Shaping a minibinder against a Kitasatospora recombinase-domain protein

The starting design is a 67-residue minibinder that lays two helices against its target, a resolvase/invertase-type recombinase catalytic domain-containing protein from Kitasatospora indigofera.

Target sequence: MLQEPPHLPVGRVSVALYVVTNDPTLAEALAEHCRRYAEAREWDVAVCAEDQLPEQPLDQRTGWNSVTAALSGGSASGIVTWTRSMVAATGDSWDQLAALVADRGAFLAAAALDTPDGRTHLAQ

Starting binder: NSSAEEEELRELIEFLILLIAYFRSVIERVGRNPDMPEEVKRAYIRELEEDIRETEEEIEELRRELR

Structure prediction before any mutation:
Amino acid sequence: MLQEPPHLPVGRVSVALYVVTNDPTLAEALAEHCRRYAEAREWDVAVCAEDQLPEQPLDQRTGWNSVTAALSGGSASGIVTWTRSMVAATGDSWDQLAALVADRGAFLAAAALDTPDGRTHLAQ
Amino acid sequence: NSSAEEEELRELIEFLILLIAYFRSVIERVGRNPDMPEEVKRAYIRELEEDIRETEEEIEELRRELR
Repeated sequence: MLQEPPHLPVGRVSVALYVVTNDPTLAEALAEHCRRYAEAREWDVAVCAEDQLPEQPLDQRTGWNSVTAALSGGSASGIVTWTRSMVAATGDSWDQLAALVADRGAFLAAAALDTPDGRTHLAQ
Repeated sequence: NSSAEEEELRELIEFLILLIAYFRSVIERVGRNPDMPEEVKRAYIRELEEDIRETEEEIEELRRELR
């Protein structure tokens, strides 16, 4: 389900990209595809962070802590990852995390759910 | 420019194939982890298997577009 991005003229949406893999080639590809997803929506990319172990609890992940710090600091108002399984072990855990992020006035998106062919454009 | 579109589709398919291989490697690592509770392990492996199935379906759709 797509989240509606904020409308201008208040300002451009700025996001943090977050990817998880221990394969550096895949990490580069994941970051590139997440960036294309954000750019198609005219979102700025404030940070790009990564972690290696998707089974590690979120509060122990250095990359995830950087992303949440960007939300708290106001440099990003959304998080873009590729699959839900990079941040949540179940659909219920994803929903709980997305609700927590939404309570902060931000959003959480899994780009793979939207259109994995890389050609998605948001209507303005 | 159908040639540029075909190359973009092929690039996307290659990325998805790498992603499937990664999901499989995580399943193996999680399956061998003796410190992970069995219920958590099983639930996460099921989620990753669903990710693989969905990614395989996407590859098939992209291949149909190339025909």

The binder's first helix makes most of the contact. Its Phe15 nestles among target Leu26, Ala29, Leu30, His33 and Trp82, while Leu19 and Tyr22 also lean on target Leu26. Farther along, Phe23 meets target Thr83, Val26 meets target Pro54, and Arg29 forms a salt bridge with target Glu55. From the second helix, Tyr44 and Asp51 hydrogen-bond to target Ser85.

All structures and binding effects here are computed, and would need confirming by experiment. Each variant adds mutations to the best design so far and is compared with it.

Q: If Glu8Ile, Met36Lys and Glu47Tyr go into the binder, is the complex more or less stable?

A: About equally stable, by prediction, so they are not kept. Glu47 only grazes the target, whereas the broad ring of Tyr47 lies against target Arg84, Ser85 and Ala88 through Gly91. Binder Asp51 also gains contact with target Thr83, while positions 8 and 36 stay marginal. The contacts don't explain why this extra packing brings no benefit.

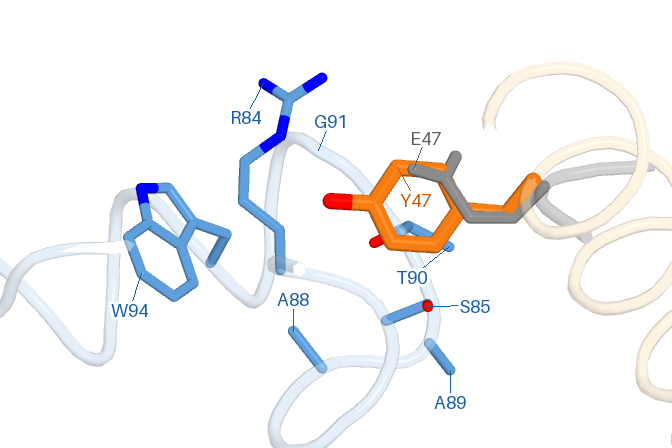
Glu47Tyr near target Arg84, Ser85 and Ala88 through Gly91, with the old side chain gray, the new one orange and target residues blue. These views use one predicted model apiece and draw its polar contacts as dashes; the text follows the consensus of the predictions, so the two can differ.

Q: How do Phe15Tyr and Asp51Ala change binding?

A: They erode predicted binding severely and are dropped. The variant cannot be placed reliably, so only the old contacts offer clues. Tyrosine adds a polar hydroxyl to the largely hydrophobic site around Phe15, and alanine cannot make Asp51's hydrogen bond to target Ser85. Either could be costly.

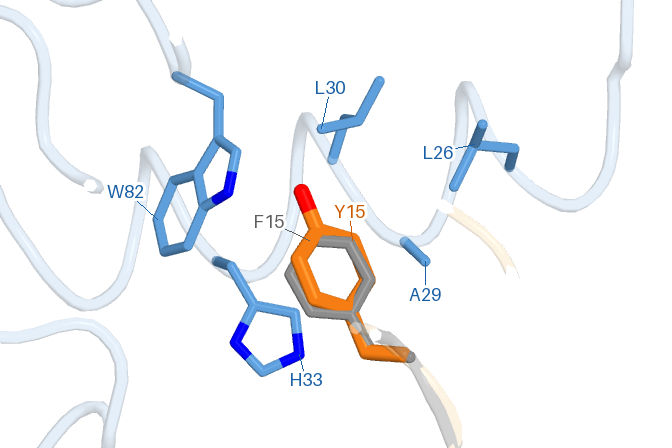
Phe15Tyr, laid onto the earlier pose, among target Leu26, Ala29, Leu30, His33 and Trp82.

Q: How do Leu12Ala and Arg29Gln alter the interaction with the target?

A: The modelled interaction is greatly diminished, and the pair is discarded. No dependable bound structure emerges. Neutral glutamine cannot reproduce Arg29's salt bridge with target Glu55, a plausible cause, though alanine also shortens Leu12, which brushes target His33, Asp117 and Gly118.

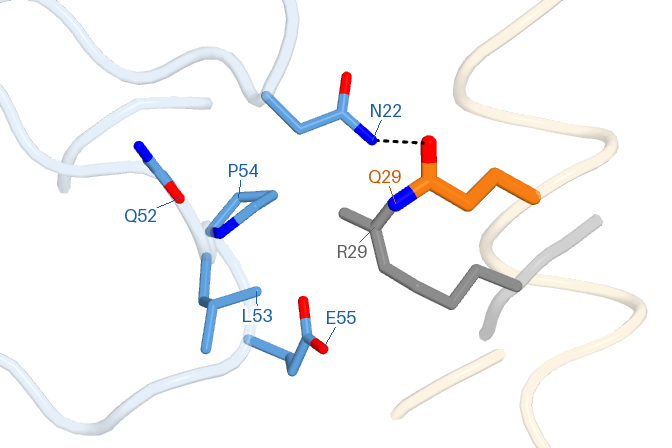
Arg29Gln beside target Asn22 and Gln52 through Glu55.

Q: Should Leu12Arg and Ile17Glu be avoided?

A: No, they boost predicted binding, and this becomes the best design so far. Where leucine only skims the surface, Arg12 rests against target His33 and Trp82; arginine's long chain and flat tip suit aromatic neighbors. Binder Glu11 gains a hydrogen bond to target His33, and Asp51 settles against target Thr83. Position 17 has no lasting target contact either way, so Arg12 is the likelier contributor, though it is not tested alone.

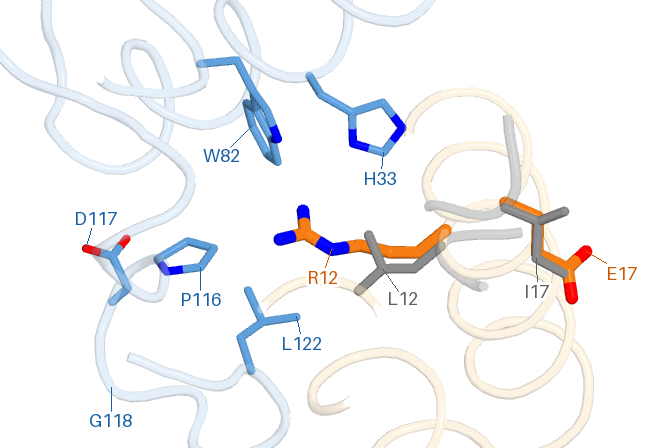
Leu12Arg and Ile17Glu, with target His33, Trp82 and Pro116 through Gly118.

Q: With Leu19Phe and Leu62Phe added, is the complex more or less stable?

A: Much less stable in the prediction, so both leucines stay. Leu19 now fits against target Leu26 and Trp82, and a bulkier, rigid ring may crowd that spot. Leu62 is off the interface, though replacing it could disturb the binder's own fold. Without a trustworthy pose, both ideas are guesses.

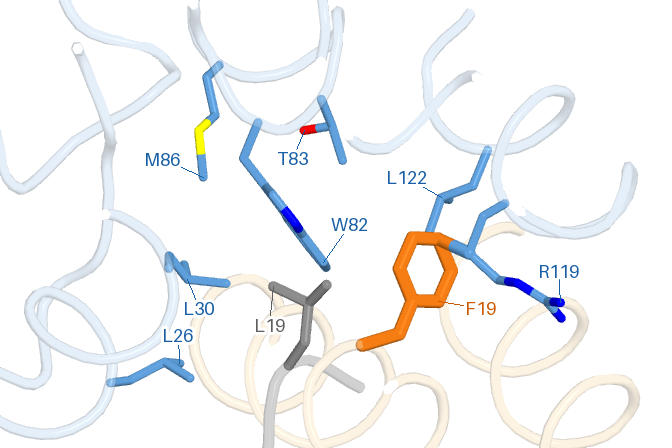
Leu19Phe near target Leu26, Leu30, Trp82, Thr83 and Met86.

Q: What do Arg12Phe and Tyr44Phe do to binding?

A: They leave computed binding about as it is, and the variant is not adopted. Phe12 covers target His33 and Trp82 just as arginine does, although binder Glu11 loses its hydrogen bond to that histidine. Phe44 gives up tyrosine's hydrogen bond to the backbone of target Ser85 but reaches target Pro54 and Glu55. Gains and losses may cancel.

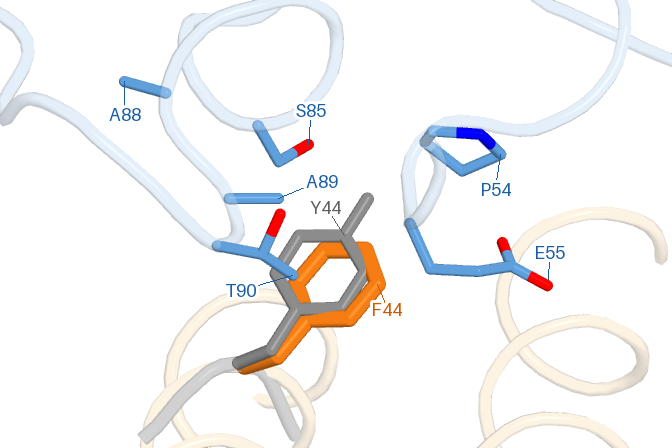
Tyr44Phe with target Pro54, Glu55, Ser85 and Ala89.

Q: What happens to the interaction with Tyr22Phe, Arg32Lys and Tyr44Phe?

A: It is predicted to be enhanced, and all three join Arg12 and Glu17 in the best design so far. Phe22 loses a hydrogen bond to the backbone of target Val20 but lies against target Val20 and Pro54, as well as Thr21 and Leu26. Phe44 trades target Ser85 for Pro54 and Glu55 while keeping Ala89. Position 32 stays off the interface. Without hydroxyls to satisfy, the rings may settle more snugly around the target's proline, but the gain belongs to the set.

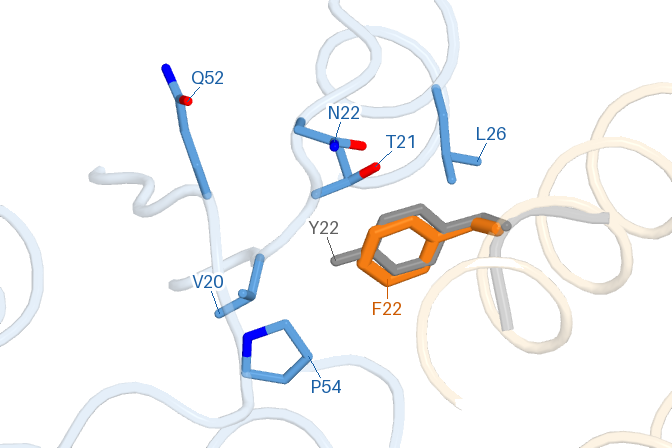
Tyr22Phe among target Val20, Thr21, Leu26 and Pro54.

Q: Should a designer avoid Ser3Ala, Leu18Arg and Glu49Asn?

A: Not necessarily; they are predicted to be neutral, and are not carried forward. Arg18 turns leucine's glancing contact with target Asp23, Thr25 and Leu26 into real packing, and forms a salt bridge with that aspartate. The other two positions stay clear of the target. Perhaps the new charge pair only repays the cost of shedding water.

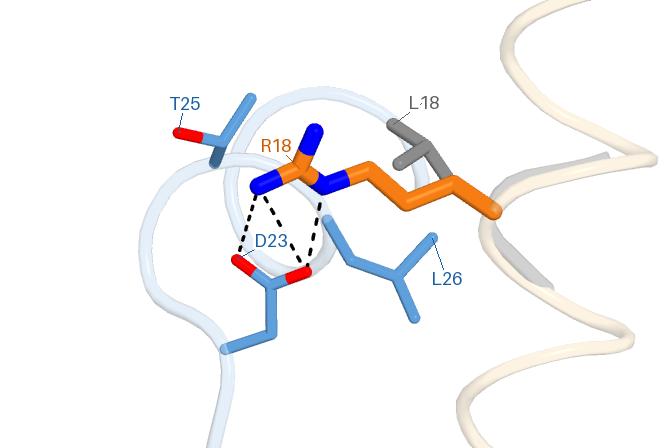
Leu18Arg beside target Asp23, Thr25 and Leu26.

Q: Do Glu11Gly, Phe15Trp and Phe23Tyr make the complex more or less stable?

A: Far less stable, as modelled, and they are set aside. The binder shifts, and none of the three new residues holds onto the target. Gone are Glu11's current salt bridge with target Arg36, Phe15's hydrophobic seat and Phe23's contact with target Thr83. Tryptophan may be too large, and glycine tends to loosen helices.

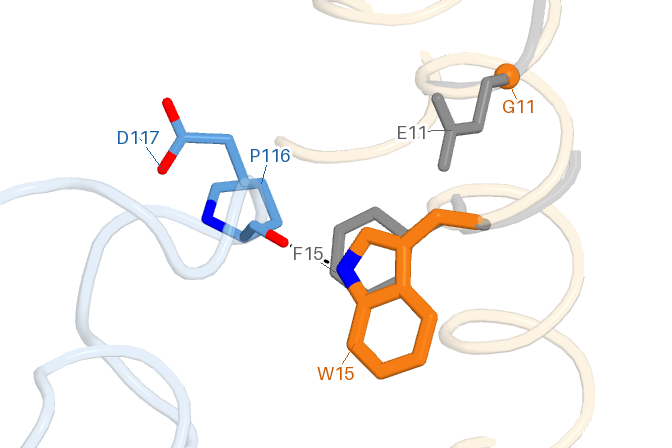
Phe15Trp and Glu11Gly, with the old binder laid onto the new pose, near target Pro116 and Asp117.

Q: How does binding respond to Glu11Leu, Phe22Trp and Arg29Tyr?

A: Predicted binding falls steeply, so none is kept. The variant's position on the target is uncertain, but it lacks the charges that pair with target Arg36 and Glu55. It also puts a larger ring where Phe22 fits among target Val20, Thr21, Leu26 and Pro54. Any of these could contribute.

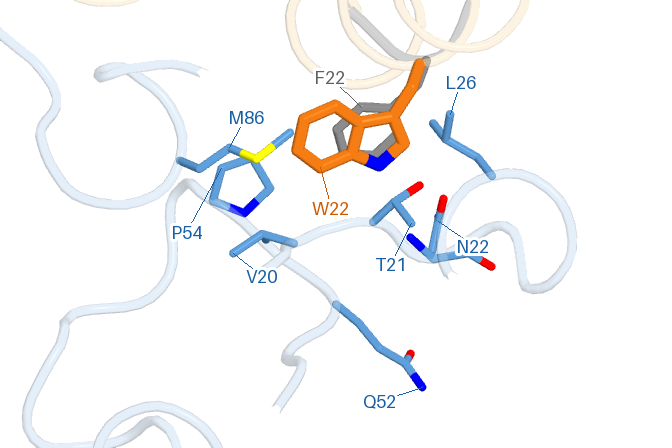
Phe22Trp, overlaid on the earlier pose, with target Val20, Thr21, Leu26 and Pro54.

Q: How do Leu18Phe, Phe22Met and Leu48Val affect the interaction?

A: It is sharply diminished in the prediction, and the variant is dropped. No convincing bound arrangement appears. Flexible methionine may be a poor substitute for Phe22's flat face. Leu18 and Leu48 hardly reach the target, but changing them could affect the binder's helices, which valine supports less well than leucine.

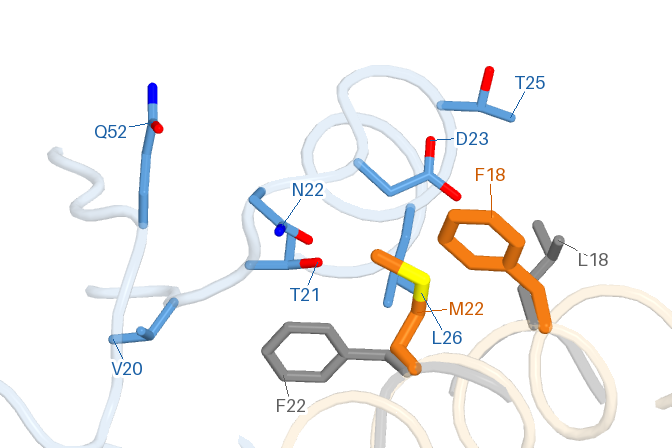
Phe22Met and Leu18Phe, placed on the earlier pose, near target Val20, Thr21, Asp23, Thr25 and Leu26.

Q: Should Arg12Met and Phe15Arg be avoided?

A: Yes, predicted binding drops, and neither is kept. Of Phe15's partners, Arg15 retains only target Ala29, and Met12 merely brushes target His33 where Arg12 hydrogen-bonds to it and covers Trp82. Binder Phe22 also lets go of target Leu26, and Phe23 of target Thr83. A charge seems ill suited to this hydrophobic patch, though both mutations may matter.

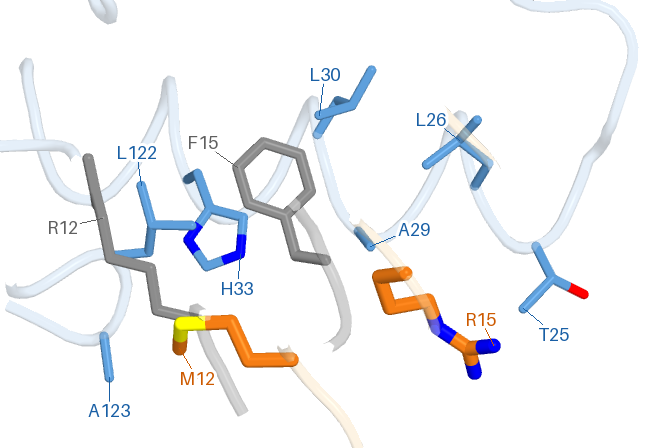
Phe15Arg and Arg12Met with target Leu26, Ala29, Leu30 and His33.

Q: If the binder takes Phe23Ala and Phe44Asn, is the complex more or less stable?

A: It is computed to be much less stable, so both rings stay. The binder moves, Ala23 no longer holds target Thr83, and Asn44 keeps none of Phe44's contacts with target Pro54, Glu55 and Ala89. Even binder Glu11's salt bridge to target Arg36 breaks, suggesting that one or both rings help position the whole binder.

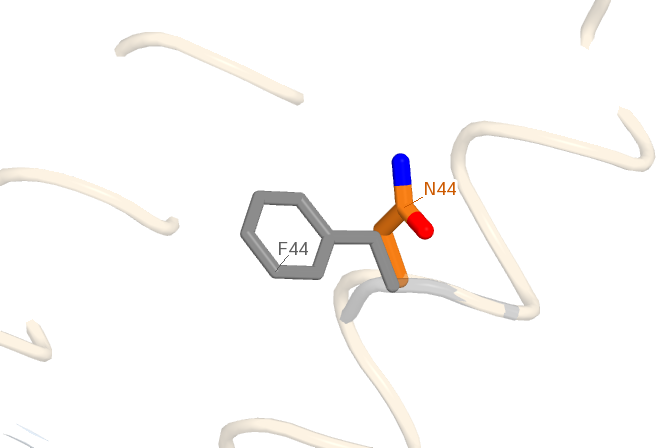
Phe44Asn, with the old binder laid onto the new pose and no target residue near enough to draw.

Q: What do Glu8His, Phe22Gln and Ala43Glu do to binding?

A: They erode modelled binding and are left behind. Gln22 hydrogen-bonds to target Thr21 and Asn22 but loses the ring's packing with target Val20 and Pro54. His8 just reaches target Arg36, and Glu43 loses alanine's faint contact with target Ala89 and Thr90. As with tyrosine, hydrogen bonding from binder position 22 seems worth less than nonpolar fit.

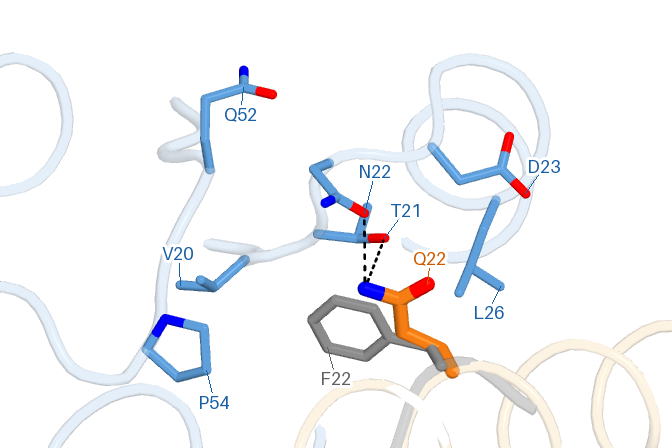
Phe22Gln among target Val20, Thr21, Asn22, Leu26 and Pro54.

Q: How do Phe15Trp and Leu48Ile alter the interaction?

A: It is expected to be greatly diminished, and the best design so far stands. The bound geometry is too uncertain to read. Leu48 only grazes target Ser85, whereas Phe15 is surrounded by target side chains. Both variants carrying Trp15 fare very poorly, which suggests the site lacks room for a double ring.

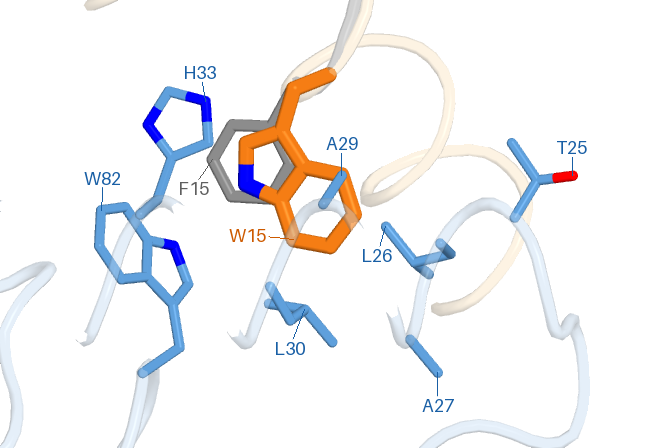
Phe15Trp, superimposed on the earlier pose, among target Leu26, Ala29, Leu30, His33 and Trp82.

Q: Should a designer avoid Arg12Lys, Leu19Ile and Phe23Arg?

A: Yes, computed binding drops steeply, and they are discarded. Lys12 keeps the positive charge yet loses target His33 and Trp82, so shape may matter more than charge there. Ile19 still meets target Leu26 and adds Trp82. Arg23 only skims target Trp82, Thr83 and Ser85, and binder Asp51 loses its hold on the latter two.

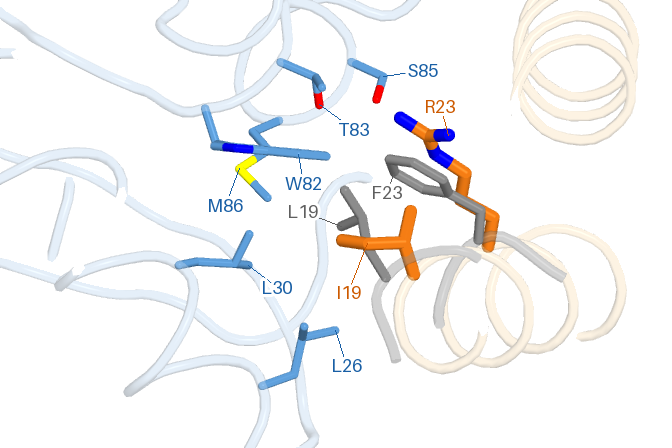
Leu19Ile and Phe23Arg near target Leu26, Trp82, Thr83 and Ser85.

Q: Is the complex more or less stable with Arg29Met and Phe44Asn?

A: Far less stable, by prediction, so neither is adopted. No reliable placement is found. Methionine cannot form Arg29's salt bridge with target Glu55, and small, polar asparagine replaces the ring covering target Pro54 and Glu55. Together they probably release the same target loop.

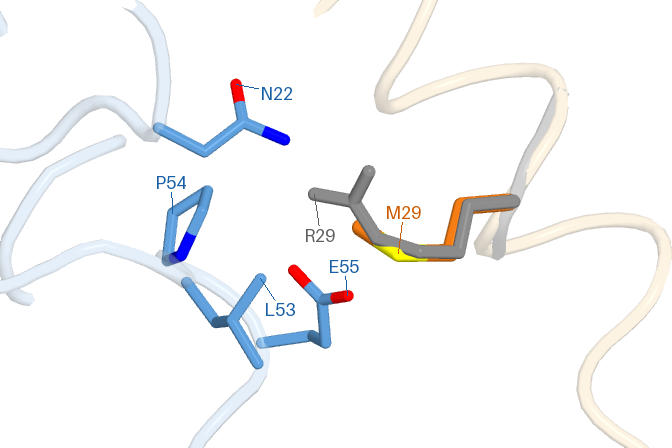
Arg29Met, laid onto the earlier pose, beside target Asn22, Leu53, Pro54 and Glu55.

The best design overall carries Leu12Arg, Ile17Glu, Tyr22Phe, Arg32Lys and Tyr44Phe. It is predicted to bind better than the start, with a confidently modelled interface.

Final binder: NSSAEEEELRERIEFLELLIAFFRSVIERVGKNPDMPEEVKRAFIRELEEDIRETEEEIEELRRELR

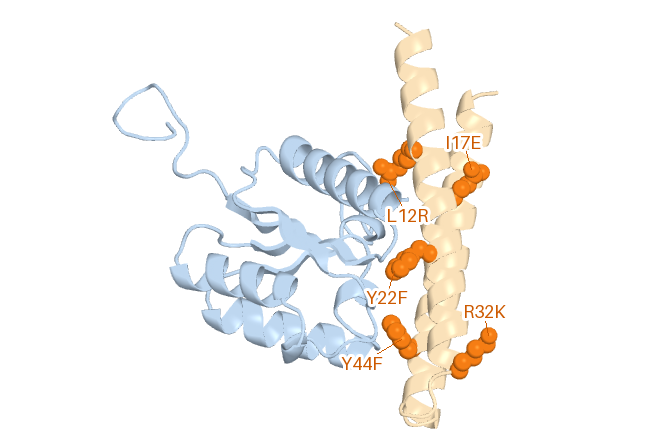
The whole final complex, with the target pale blue, the binder pale orange and side chains that differ from the start as orange spheres.

The predictions favor a binder with a closely fitted nonpolar center. Phe15 fills the patch formed by target Leu26, Ala29, Leu30, His33 and Trp82, with Leu19 alongside. Phe22 spans target Val20, Leu26 and Pro54, Phe23 covers target Thr83, and Phe44 reaches target Pro54, Glu55 and Ala89. Binder position 12 does best with a flat group, arginine or phenylalanine, against target His33 and Trp82. Around this center, the favored design pairs Glu11 with target Arg36, Arg29 with target Glu55 and Asp51 with target Ser85.

Because the mutations come in groups, each single-position lesson is an inference. Still, the predictions disfavor enlarging, shrinking or charging the central phenylalanines, or removing Arg29's charge. Extra contacts from binder positions 18 and 47 bring no clear predicted gain, and at positions 22 and 44 the modelled preference is for a plain aromatic ring over a hydrogen-bonding side chain.